# Fitting an antibody to brain chitinase and chia

Our target was a eumetazoan protein annotated as brain chitinase and chia, possibly just one domain of it. Its binding site spanned several strands, a helical stretch and neighbouring loops.

Target sequence: MKSFLRSVILLVTTVLMSNVSARNWREGDGGLVRWDFDCNFNRHDIQFMPSLPEQCGGVCIANRRCTHFTHSGGTCALKRNTGSSFREDSLSGHTCGFVLNRSGQPLP

The binder was an antibody Fv, made of heavy chain (HC) and light chain (LC) variable domains.

Starting sequence: VH: EVQLVESGGGLVQPGGSLRLSCAASGFTFSDYSMNWVRQAPGKGLEWVSYIHFSLSNTYYADSVKGRFTISRDNAKNSLYLQMNSLRAEDTAVYYCARIPFNYDDDGSEDLKSYWGQGTLVTVSS VL: DIVMTQSPLSLPVTPGEPASISCRSSQSLLFDEGVTLLDWYLQKPGQSPQLLIYLASNRASGVPDRFSGSGSGTDFTLKISRVEAEDVGVYYCMQLIRLPTFGQGTRLEIK

Folding the sequences together gives this model.
């Protein structure tokens, strides 16, 4: 399933319109969040707190300074990057995501 | 000035119940997640429970899970710990604490922890 | 559960001399590249605890630069370059990679 969600079909349509991203982002938190398995955003941490993986997006939304997040091991890392872009890495055992319409979105 | 004041401690028999309160002032309470941490007499610190500032997310140490309930009332700037089925090993000073998890990379956040004076709970026959 | 083990448990020090406190975790505290979820607290006599070091090596607000933290993975050290009388108390390490657990404490005393 994870490899399908990073499918070439979605990447091909994305490449025709924007920069390459291997990741097929999933919707979360009522459509306010995009997230995926096996991913990590490095650096720009503003907060670490307990959460279930599925709660981390909501925790990020609740902190208005938070633009993106990574979850691992029962801990939610909230992040803030108000710059133009940032890029995730593949990392097993981590989930990561971002809040739509806040500053600092990942490269398409 | 940030202040946290615990109350509600006392002597209780094993199997009994007690409700601790923590009155907060000097900061916008509804913006901060809160913790209970305890310290048995002459012993070290033990984290007990956490509650998120606005969501219903709560977490407990295994030693208290199912017996203790953390709650808050943001309108009253108050944190609570309902303790049921108390045991002798629950005897401790209980602190409410604002432990900073905010590490703003622009350096604007105050990176201090704030703790109350503690309230003593003694569980004894 | 992640067990945090401190040594020594008691540390008498002559004022002006350095001090070093060890903390070992039963599991790695590395969250990701460059982020280690280990904090240090000081509890002075008759007082509530206070945050001293966060994320292994960063001083909390108002903490003098004679305090420093270091370490990686599972082995961590708190150093005081020159101990002062106000540094007396019990030092605790605490992990944040899971629900928090503290070390058993190191009591620093002036001899």
């Amino acid at each position: 399933m994870k490899s399908f969600l990073r499918s070439v079909i979605l990447l091909v349509t994305t490449v025709l319109m924007s920069n390459v991203s291997a990741r097929n982002w999933r919707e979360g938190d009522g459509g306010l969040v995009r997230w995926d398995f096996d991913c990590n955003f490095n650096r720009h941490d503003i907060q670490f707190m307990p959460s279930l993986p599925e709660q981390c997006g909501g925790v990020c939304i609740a902190n208005r300074r938070c633009t993106h997040f990574t979850h691992s091991g029962g801990t939610c890392a909230l992040k803030r990057n108000t710059g133009s872009s940032f890029r995730e890495d593949s990392l097993s055992g981590h989930t990561c995501g971002f809040v739509l319409n806040r500053s600092g979105q990942p490269l398409p | 000035e940030v202040q946290l004041v615990e109350s509600g401690g006392g002597l209780v028999q094993p199997g009994g119940s007690l409700r601790l309160s923590c009155a907060a002032s000097g900061f916008t309470f509804s913006d901060y997640s809160m913790n209970w941490v305890r310290q048995a007499p002459g012993k070290g610190l033990e984290w007990v429970s956490y509650i998120h500032f606005s969501l219903s997310n709560t977490y407990y140490a295994d030693s208290v899970k199912g017996r203790f309930t953390i709650s808050r009332d943001n309108a009253k700037n108050s944190l609570y710990l309902q303790m049921n089925s108390l045991r002798a090993e629950d005897t401790a000073v209980y602190y409410c604490a604002r432990i900073p998890f905010n590490y703003d990379d622009d350096g604007s956040e105050d990176l201090k922890s704030y703790w109350g004076q503690g309230t003593l709970v003694t569980v004894s026959s | 559960d992640i067990v945090m083990t401190q040594s020594p448990l008691s540390l008498p020090v002559t004022p002006g001399e350095p001090a070093s406190i060890s903390c070992r975790s039963s599991q790695s505290l590395l969250f990701d590249e460059g982020v280690t979820l280990l904090d240090w607290y000081l509890q002075k006599p008759g007082q509530s605890p206070q945050l001293l070091i966060y994320l292994a090596s960063n001083r909390a607000s108002g903490v003098p630069d004679r305090f420093s933290g270091s370490g990686s993975g599972t082995d961590f050290t708190l150093k005081i370059s020159r101990v002062e009388a106000e540094d007396v108390g019990v030092y605790y390490c605490m992990q944040l990679i899971r629900l928090p657990t503290f070390g058993q404490g190191t009591r620093l005393e002036i001899k």

All the structures and binding outcomes you will meet here were computed, and none was measured. A script chose mutations, and each candidate was compared with the best design so far, the parent sequence. Numbering runs sequentially along each chain, and residues without an HC or LC label belong to the target.

## HC aspartate 104 to glutamine, LC phenylalanine 31 to leucine, LC arginine 98 to serine

Predicted affinity fell sharply with these mutations. In the parent sequence, HC Asp104 formed a salt bridge with target Arg65, LC Phe31 lay against Thr70, His71, Ser72, Thr75 and Ala77, and LC Arg98 only grazed the surface. The candidate could not be placed reliably, so lost charge pairing and lost ring packing remained only possible explanations.

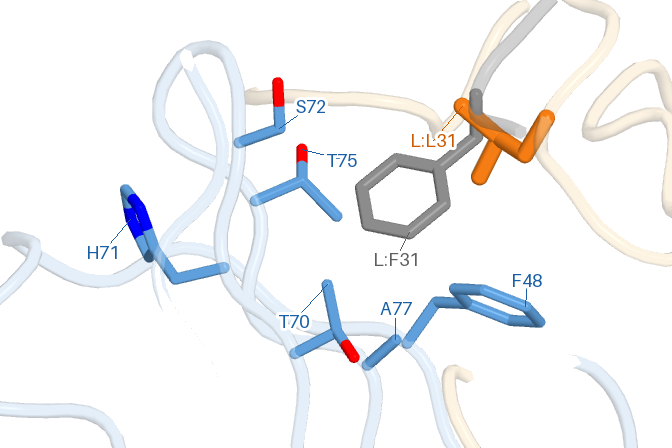
LC phenylalanine 31 to leucine is overlaid on the parent pose, old side chain gray and new orange, with target residues including Thr70, His71 and Ser72 in blue. In every panel, a dashed line is a polar contact in that particular model; the text follows the consensus of the predictions, so the two can differ.

## HC asparagine 57 to isoleucine, HC aspartate 105 to glutamate, LC isoleucine 97 to tyrosine

This combination was predicted to boost binding and became the parent sequence. LC Ile97 had offered a backbone hydrogen bond to target Thr75. Tyrosine kept it, packed against Ser72 and Gly73, hydrogen-bonded to Ser72 and paired backbones with Gly74. Glycines leave the main chain exposed, which can suit a flat ring.

HC Ile57 settled against Gln55, which asparagine had only brushed, while HC Glu105 found no steady partner. Either new patch of packing could have helped.

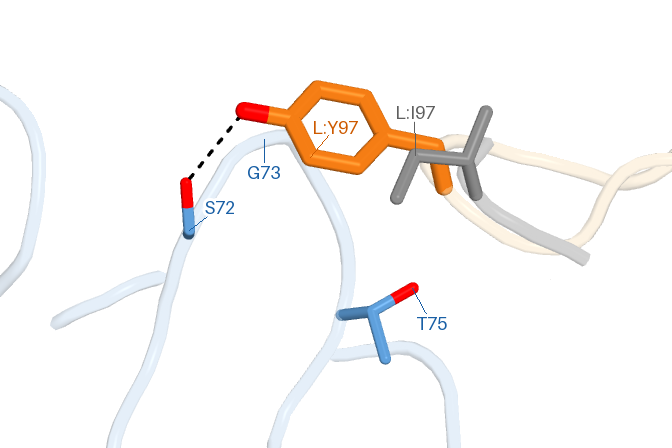
LC isoleucine 97 to tyrosine appears beside target Ser72, Gly73 and Thr75.

## LC leucine 37 to phenylalanine

The modelled interaction got much weaker, and leucine stayed. Both side chains touched target Phe48 and Thr75, but look at the surroundings: LC Tyr97 lost its Ser72 packing and its Gly74 bond, and HC Asp104 left Ile46. The larger ring probably crowded an already filled space.

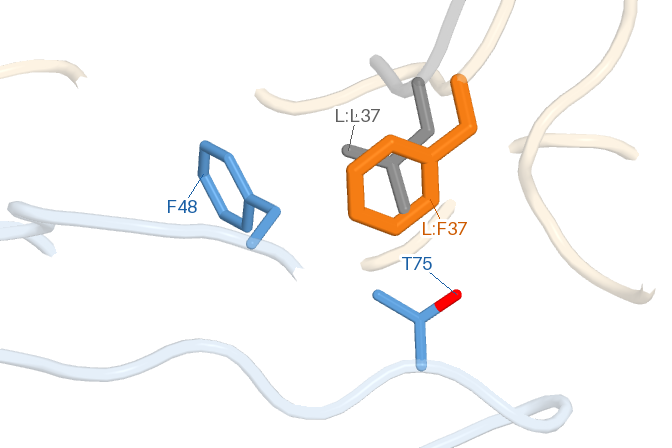
LC leucine 37 to phenylalanine appears with target Phe48 and Thr75.

## HC tyrosine 50 to serine, HC phenylalanine 53 to leucine, HC isoleucine 57 to asparagine

By the score, this candidate was far inferior, and it was dropped. HC Ser50 lost the tyrosine's contact with target Pro50, and HC Asn57 only skimmed Gln55. HC Leu53 kept Ala62 and added Asn63, but nearby HC Leu55 came away from Val59 and Ala62. Thinner nonpolar packing was a plausible cause.

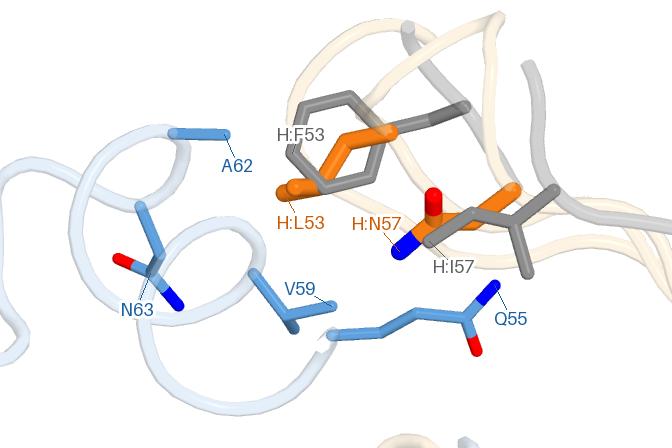
HC isoleucine 57 to asparagine and phenylalanine 53 to leucine appear with target Gln55, Val59, Ala62 and Asn63.

## LC leucine 96 to phenylalanine

Predicted affinity rose, and the mutation was carried forward. The backbone hydrogen bond to target Thr75 survived, and the new ring also reached Phe48. Because this mutation came alone, we can credit it directly, most likely for adding an aromatic partner to the aliphatic side chains around Phe48.

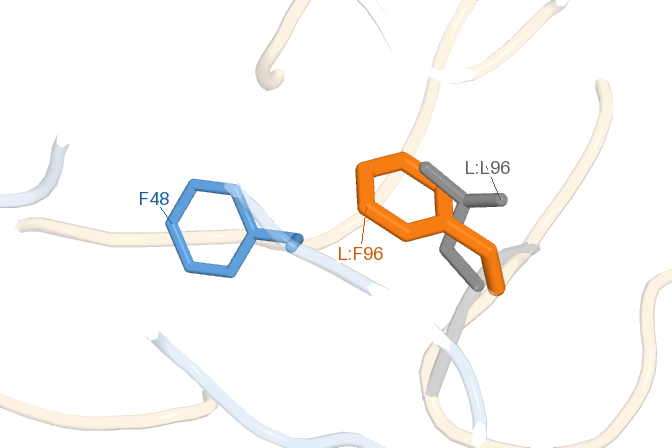
LC leucine 96 to phenylalanine is drawn beside target Phe48.

## HC tyrosine 103 to asparagine, LC phenylalanine 31 to isoleucine

The pair was predicted to destabilize the complex severely and was discarded. HC Tyr103 had paired backbones with target Ile46 and leaned on Phe48, while LC Phe31 had covered the patch around Thr70. No dependable pose emerged for the candidate. Perhaps the smaller side chains could not replace those broad aromatic faces.

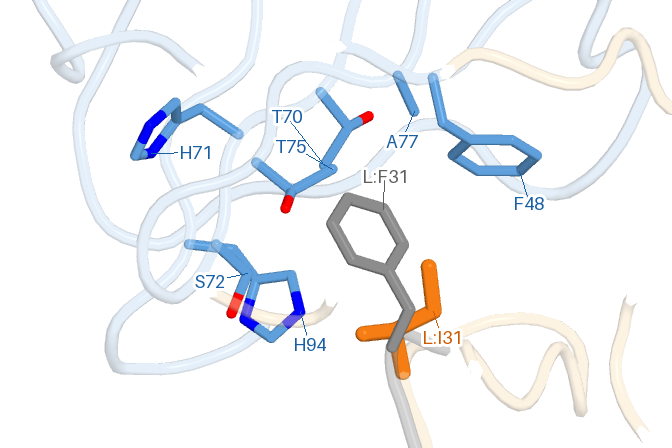
LC phenylalanine 31 to isoleucine is overlaid on the parent pose near target Thr70, Ser72 and His94.

## HC tyrosine 50 to arginine

Here predicted affinity fell steeply, so tyrosine remained. Arginine still touched target Pro50. However, HC Tyr59 traded its hydrogen bonds to Leu52 and Gln55 for one to the Pro50 backbone, and LC Tyr97 lost its Gly74 bond. A flexible, charged side chain apparently made a poor substitute for a ring against proline.

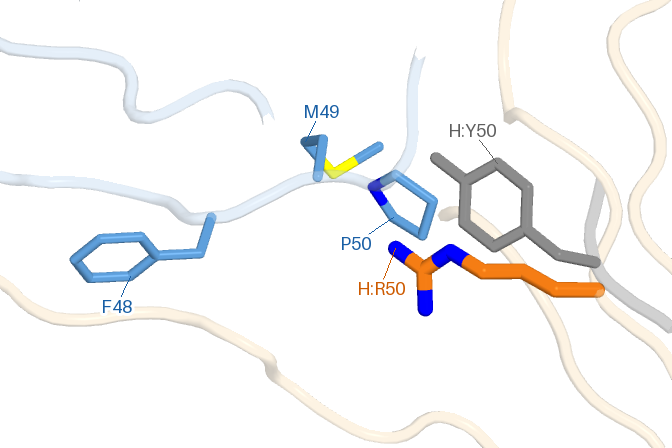
HC tyrosine 50 to arginine appears with target Phe48, Met49 and Pro50.

## HC tyrosine 50 to proline, HC tyrosine 103 to leucine

These mutations were predicted to diminish binding greatly and were not kept. HC Pro50 still met target Pro50. HC Leu103 touched Asp45 and Phe48 but lacked the tyrosine's backbone bond to Ile46. New polar contacts, including a salt bridge from LC Asp32 to Lys79, evidently did not compensate. Proline may also have strained the antibody's backbone.

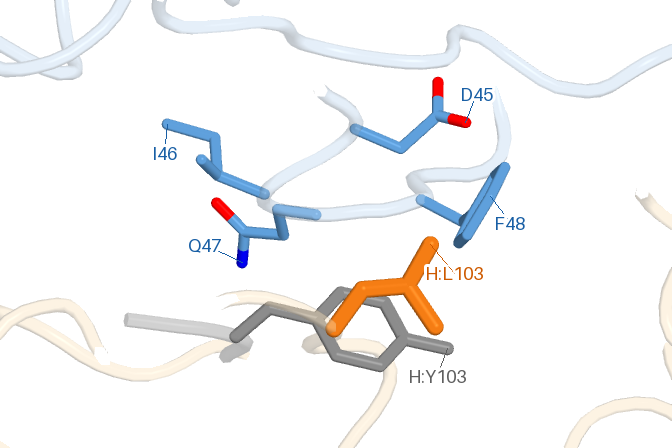
HC tyrosine 103 to leucine is shown with target Asp45, Ile46, Gln47 and Phe48.

## HC isoleucine 57 to tyrosine, HC tyrosine 59 to asparagine, HC phenylalanine 101 to leucine

The modelled interaction became far weaker, and the parent sequence stood. HC Tyr57 kept target Gln55 and added Val59, while HC position 101 stayed peripheral. HC Asn59, though, scarcely reached Pro50 and Ser51, where tyrosine had packed, and lost the bonds to Leu52 and Gln55. That was the likeliest cost, although HC Leu55 also left Ala62.

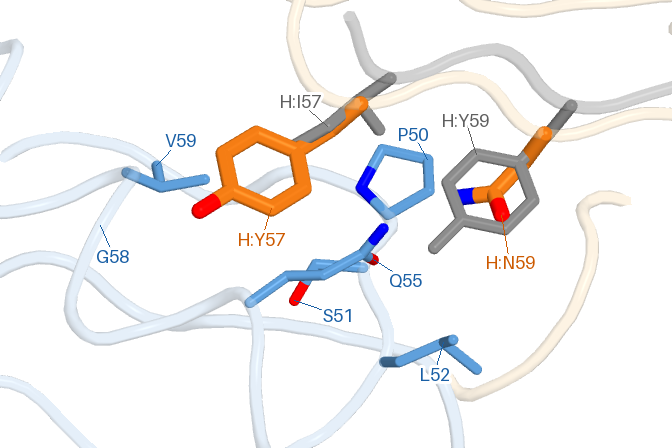
HC tyrosine 59 to asparagine and isoleucine 57 to tyrosine appear with target Pro50, Ser51, Gln55 and Val59.

## HC tyrosine 50 to proline, LC arginine 98 to serine

A large fall in predicted affinity ruled this candidate out. LC Arg98 had rested on target Gly73, whereas serine hardly reached that loop. Proline preserved the contact with target Pro50, but HC Tyr59 lost its Gln55 bond. Either mutation could have been responsible, and the salt bridge from LC Asp32 to Lys79 again appeared without offsetting the loss.

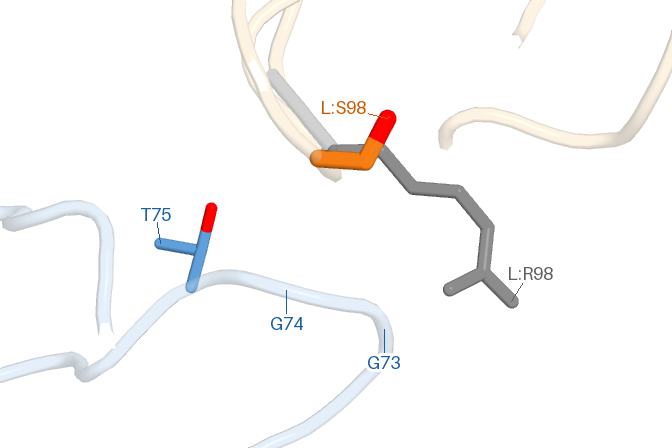
LC arginine 98 to serine is drawn with target Gly73, Gly74 and Thr75.

## HC asparagine 102 to leucine

Predicted affinity was essentially unchanged, so asparagine stayed. Leucine kept the packing against target Gln47 but could not supply the hydrogen bond. Meanwhile HC Asp106 gained a salt bridge with Arg65, which may have balanced the exchange.

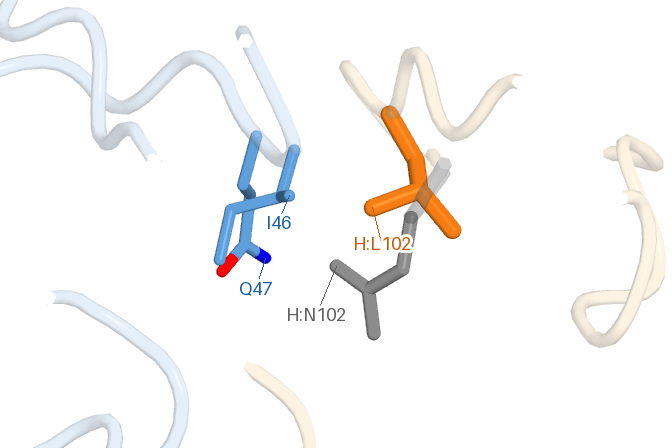
HC asparagine 102 to leucine appears beside target Ile46 and Gln47.

## HC leucine 55 to tyrosine, HC tyrosine 59 to phenylalanine

This candidate was about level by the score and was not adopted. HC Tyr55 lay on target Gly58 instead of Val59 and Ala62, and HC Phe53 also lost Ala62. Notice that HC Phe59 gave up the hydrogen bonds to Leu52 and Gln55 yet still covered Pro50 and Ser51. This suggested that the ring mattered more than its hydroxyl, unless the other mutation masked a loss.

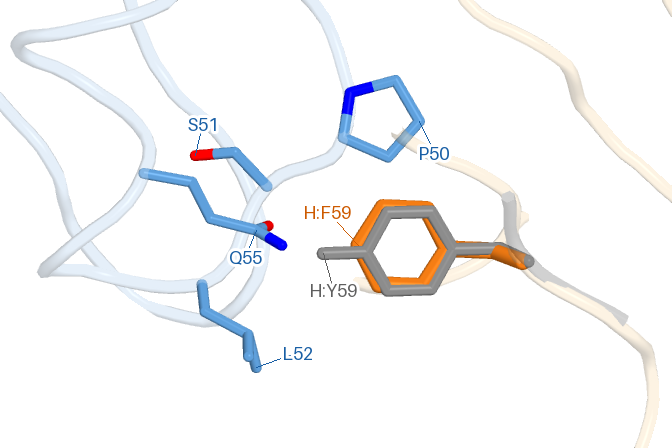
HC tyrosine 59 to phenylalanine is shown with target Pro50, Ser51, Leu52 and Gln55.

## LC phenylalanine 31 to aspartate, LC tyrosine 97 to tryptophan, LC arginine 98 to isoleucine

Together these were predicted to destabilize the complex greatly, and none was retained. All three original residues had gripped the target's turn around Gly73 or its flanking strands. Without a trustworthy pose, we can only suspect a penalty for burying aspartate's charge or accommodating tryptophan's bulk.

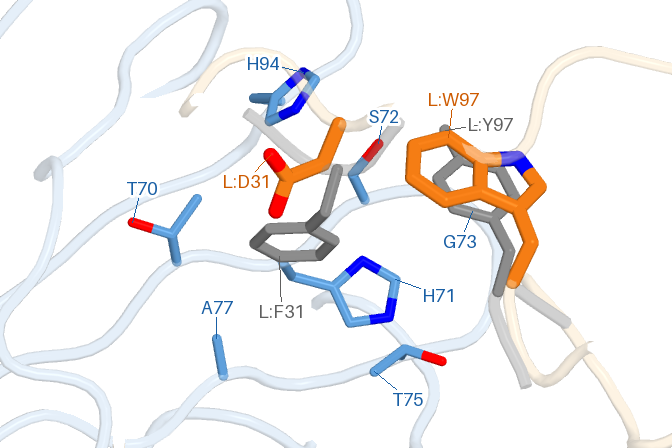
LC tyrosine 97 to tryptophan and phenylalanine 31 to aspartate are overlaid on the parent pose near target Thr70, Ser72 and Gly73.

## HC proline 100 to phenylalanine, LC aspartate 32 to serine

The modelled interaction got stronger, and both mutations entered the parent sequence. HC Pro100 had merely brushed target Phe48, whereas phenylalanine packed against Pro50, and HC Tyr103 gained contact with Gln47. LC Ser32 touched Asn40 more lightly than aspartate had. The added ring offered the simplest explanation, though neither mutation was tested alone.

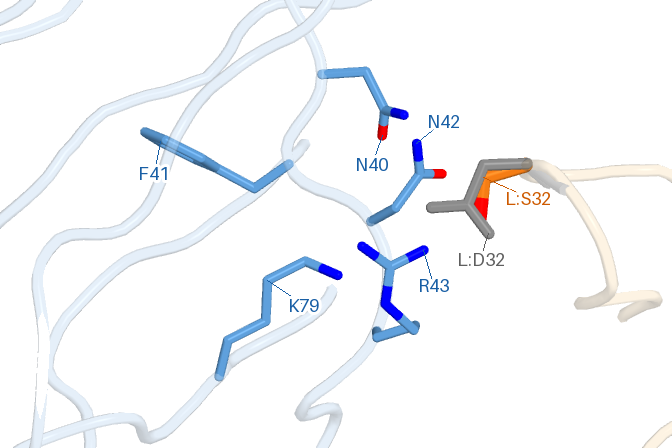
LC aspartate 32 to serine appears with target Asn40, Asn42 and Lys79.

## HC tyrosine 103 to phenylalanine, LC leucine 37 to phenylalanine

Predicted affinity fell, and the candidate was set aside. HC Phe103 retained target Ile46 and Phe48 but lost Gln47, while LC Phe37 kept leucine's partners. Elsewhere, HC His52 left Met49, HC Phe53 left Ala62 and LC Phe31 left Thr75, although HC Glu105 gained a salt bridge with Arg80. Crowding at LC position 37 may again have contributed.

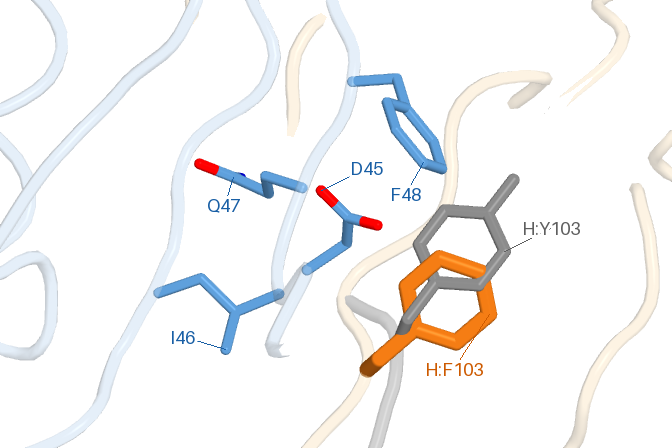
HC tyrosine 103 to phenylalanine is drawn with target Ile46, Gln47 and Phe48.

## LC tyrosine 97 to phenylalanine

Modelled binding held roughly steady, and tyrosine was kept. Phenylalanine lost the hydrogen bond to target Ser72 but preserved the ring packing and backbone bonds, so the hydroxyl seemed dispensable. HC Tyr103 also lost its packing against Gln47 and Phe48, at no evident cost.

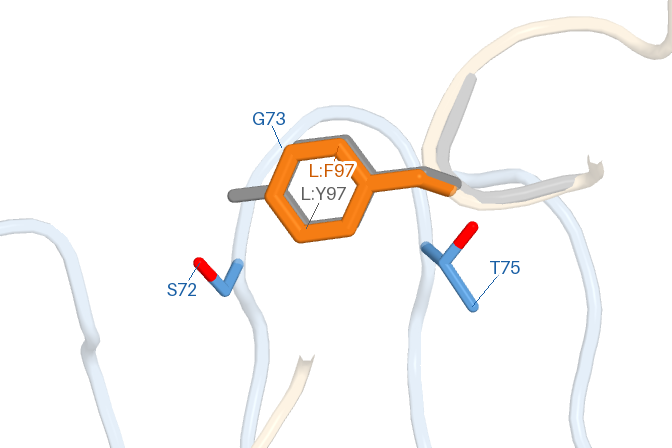
LC tyrosine 97 to phenylalanine appears beside target Ser72, Gly73 and Thr75.

## LC leucine 37 to methionine, LC tyrosine 97 to alanine

This pair was predicted to diminish binding sharply, leaving the parent sequence in place. Methionine touched target Phe48 and Thr75 as leucine had. Alanine kept only the backbone bond to Thr75, surrendering Ser72, Gly73 and Gly74. That pointed to the missing ring, without clearing methionine.

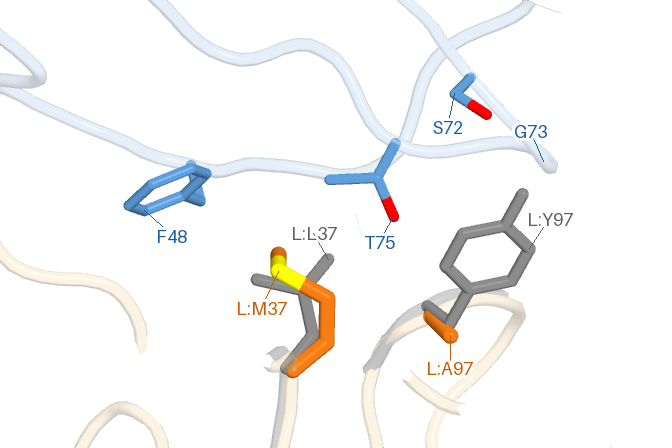
LC tyrosine 97 to alanine and leucine 37 to methionine appear with target Phe48, Ser72, Gly73 and Thr75.

## The resulting design and what the predictions favored

The best design was far superior to the start by the score, with a confidently predicted interface. It had acquired HC Ile57, HC Phe100, HC Glu105, LC Ser32, LC Phe96 and LC Tyr97.

Final sequence: VH: EVQLVESGGGLVQPGGSLRLSCAASGFTFSDYSMNWVRQAPGKGLEWVSYIHFSLSITYYADSVKGRFTISRDNAKNSLYLQMNSLRAEDTAVYYCARIFFNYDEDGSEDLKSYWGQGTLVTVSS VL: DIVMTQSPLSLPVTPGEPASISCRSSQSLLFSEGVTLLDWYLQKPGQSPQLLIYLASNRASGVPDRFSGSGSGTDFTLKISRVEAEDVGVYYCMQFYRLPTFGQGTRLEIK

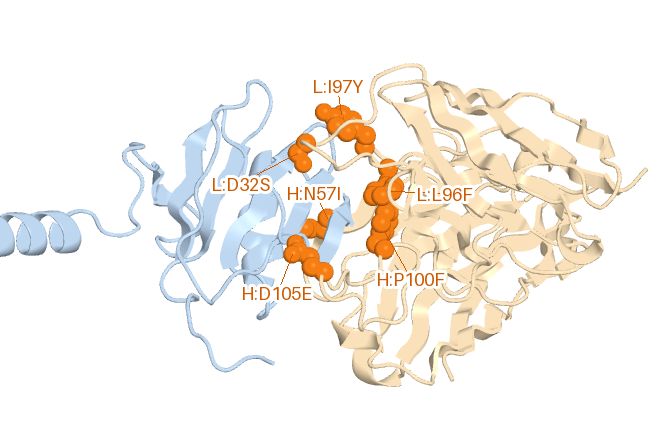
The whole complex is shown with the target pale blue, the binder pale orange and the mutated side chains as orange spheres.

So what did this target want? The predictions favored aromatic rings on three neighbouring surfaces. Around target Pro50, those were HC Tyr50, HC Tyr59 and probably HC Phe100. Along Ile46 to Phe48, they were LC Phe96 and HC Tyr103, the latter also pairing backbones with the target. From Thr70 to Ala77, they were LC Tyr97 and LC Phe31, although the latter was only ever changed alongside other residues. Phenylalanine appeared acceptable at HC position 59 and LC position 97, and nonpolar packing from HC positions 53, 55 and 57 seemed to suit the helix.

The predictions argued against phenylalanine in place of LC Leu37, arginine at HC position 50, and combinations that replaced the central rings with smaller side chains. New salt bridges elsewhere did not rescue candidates that had disturbed this core.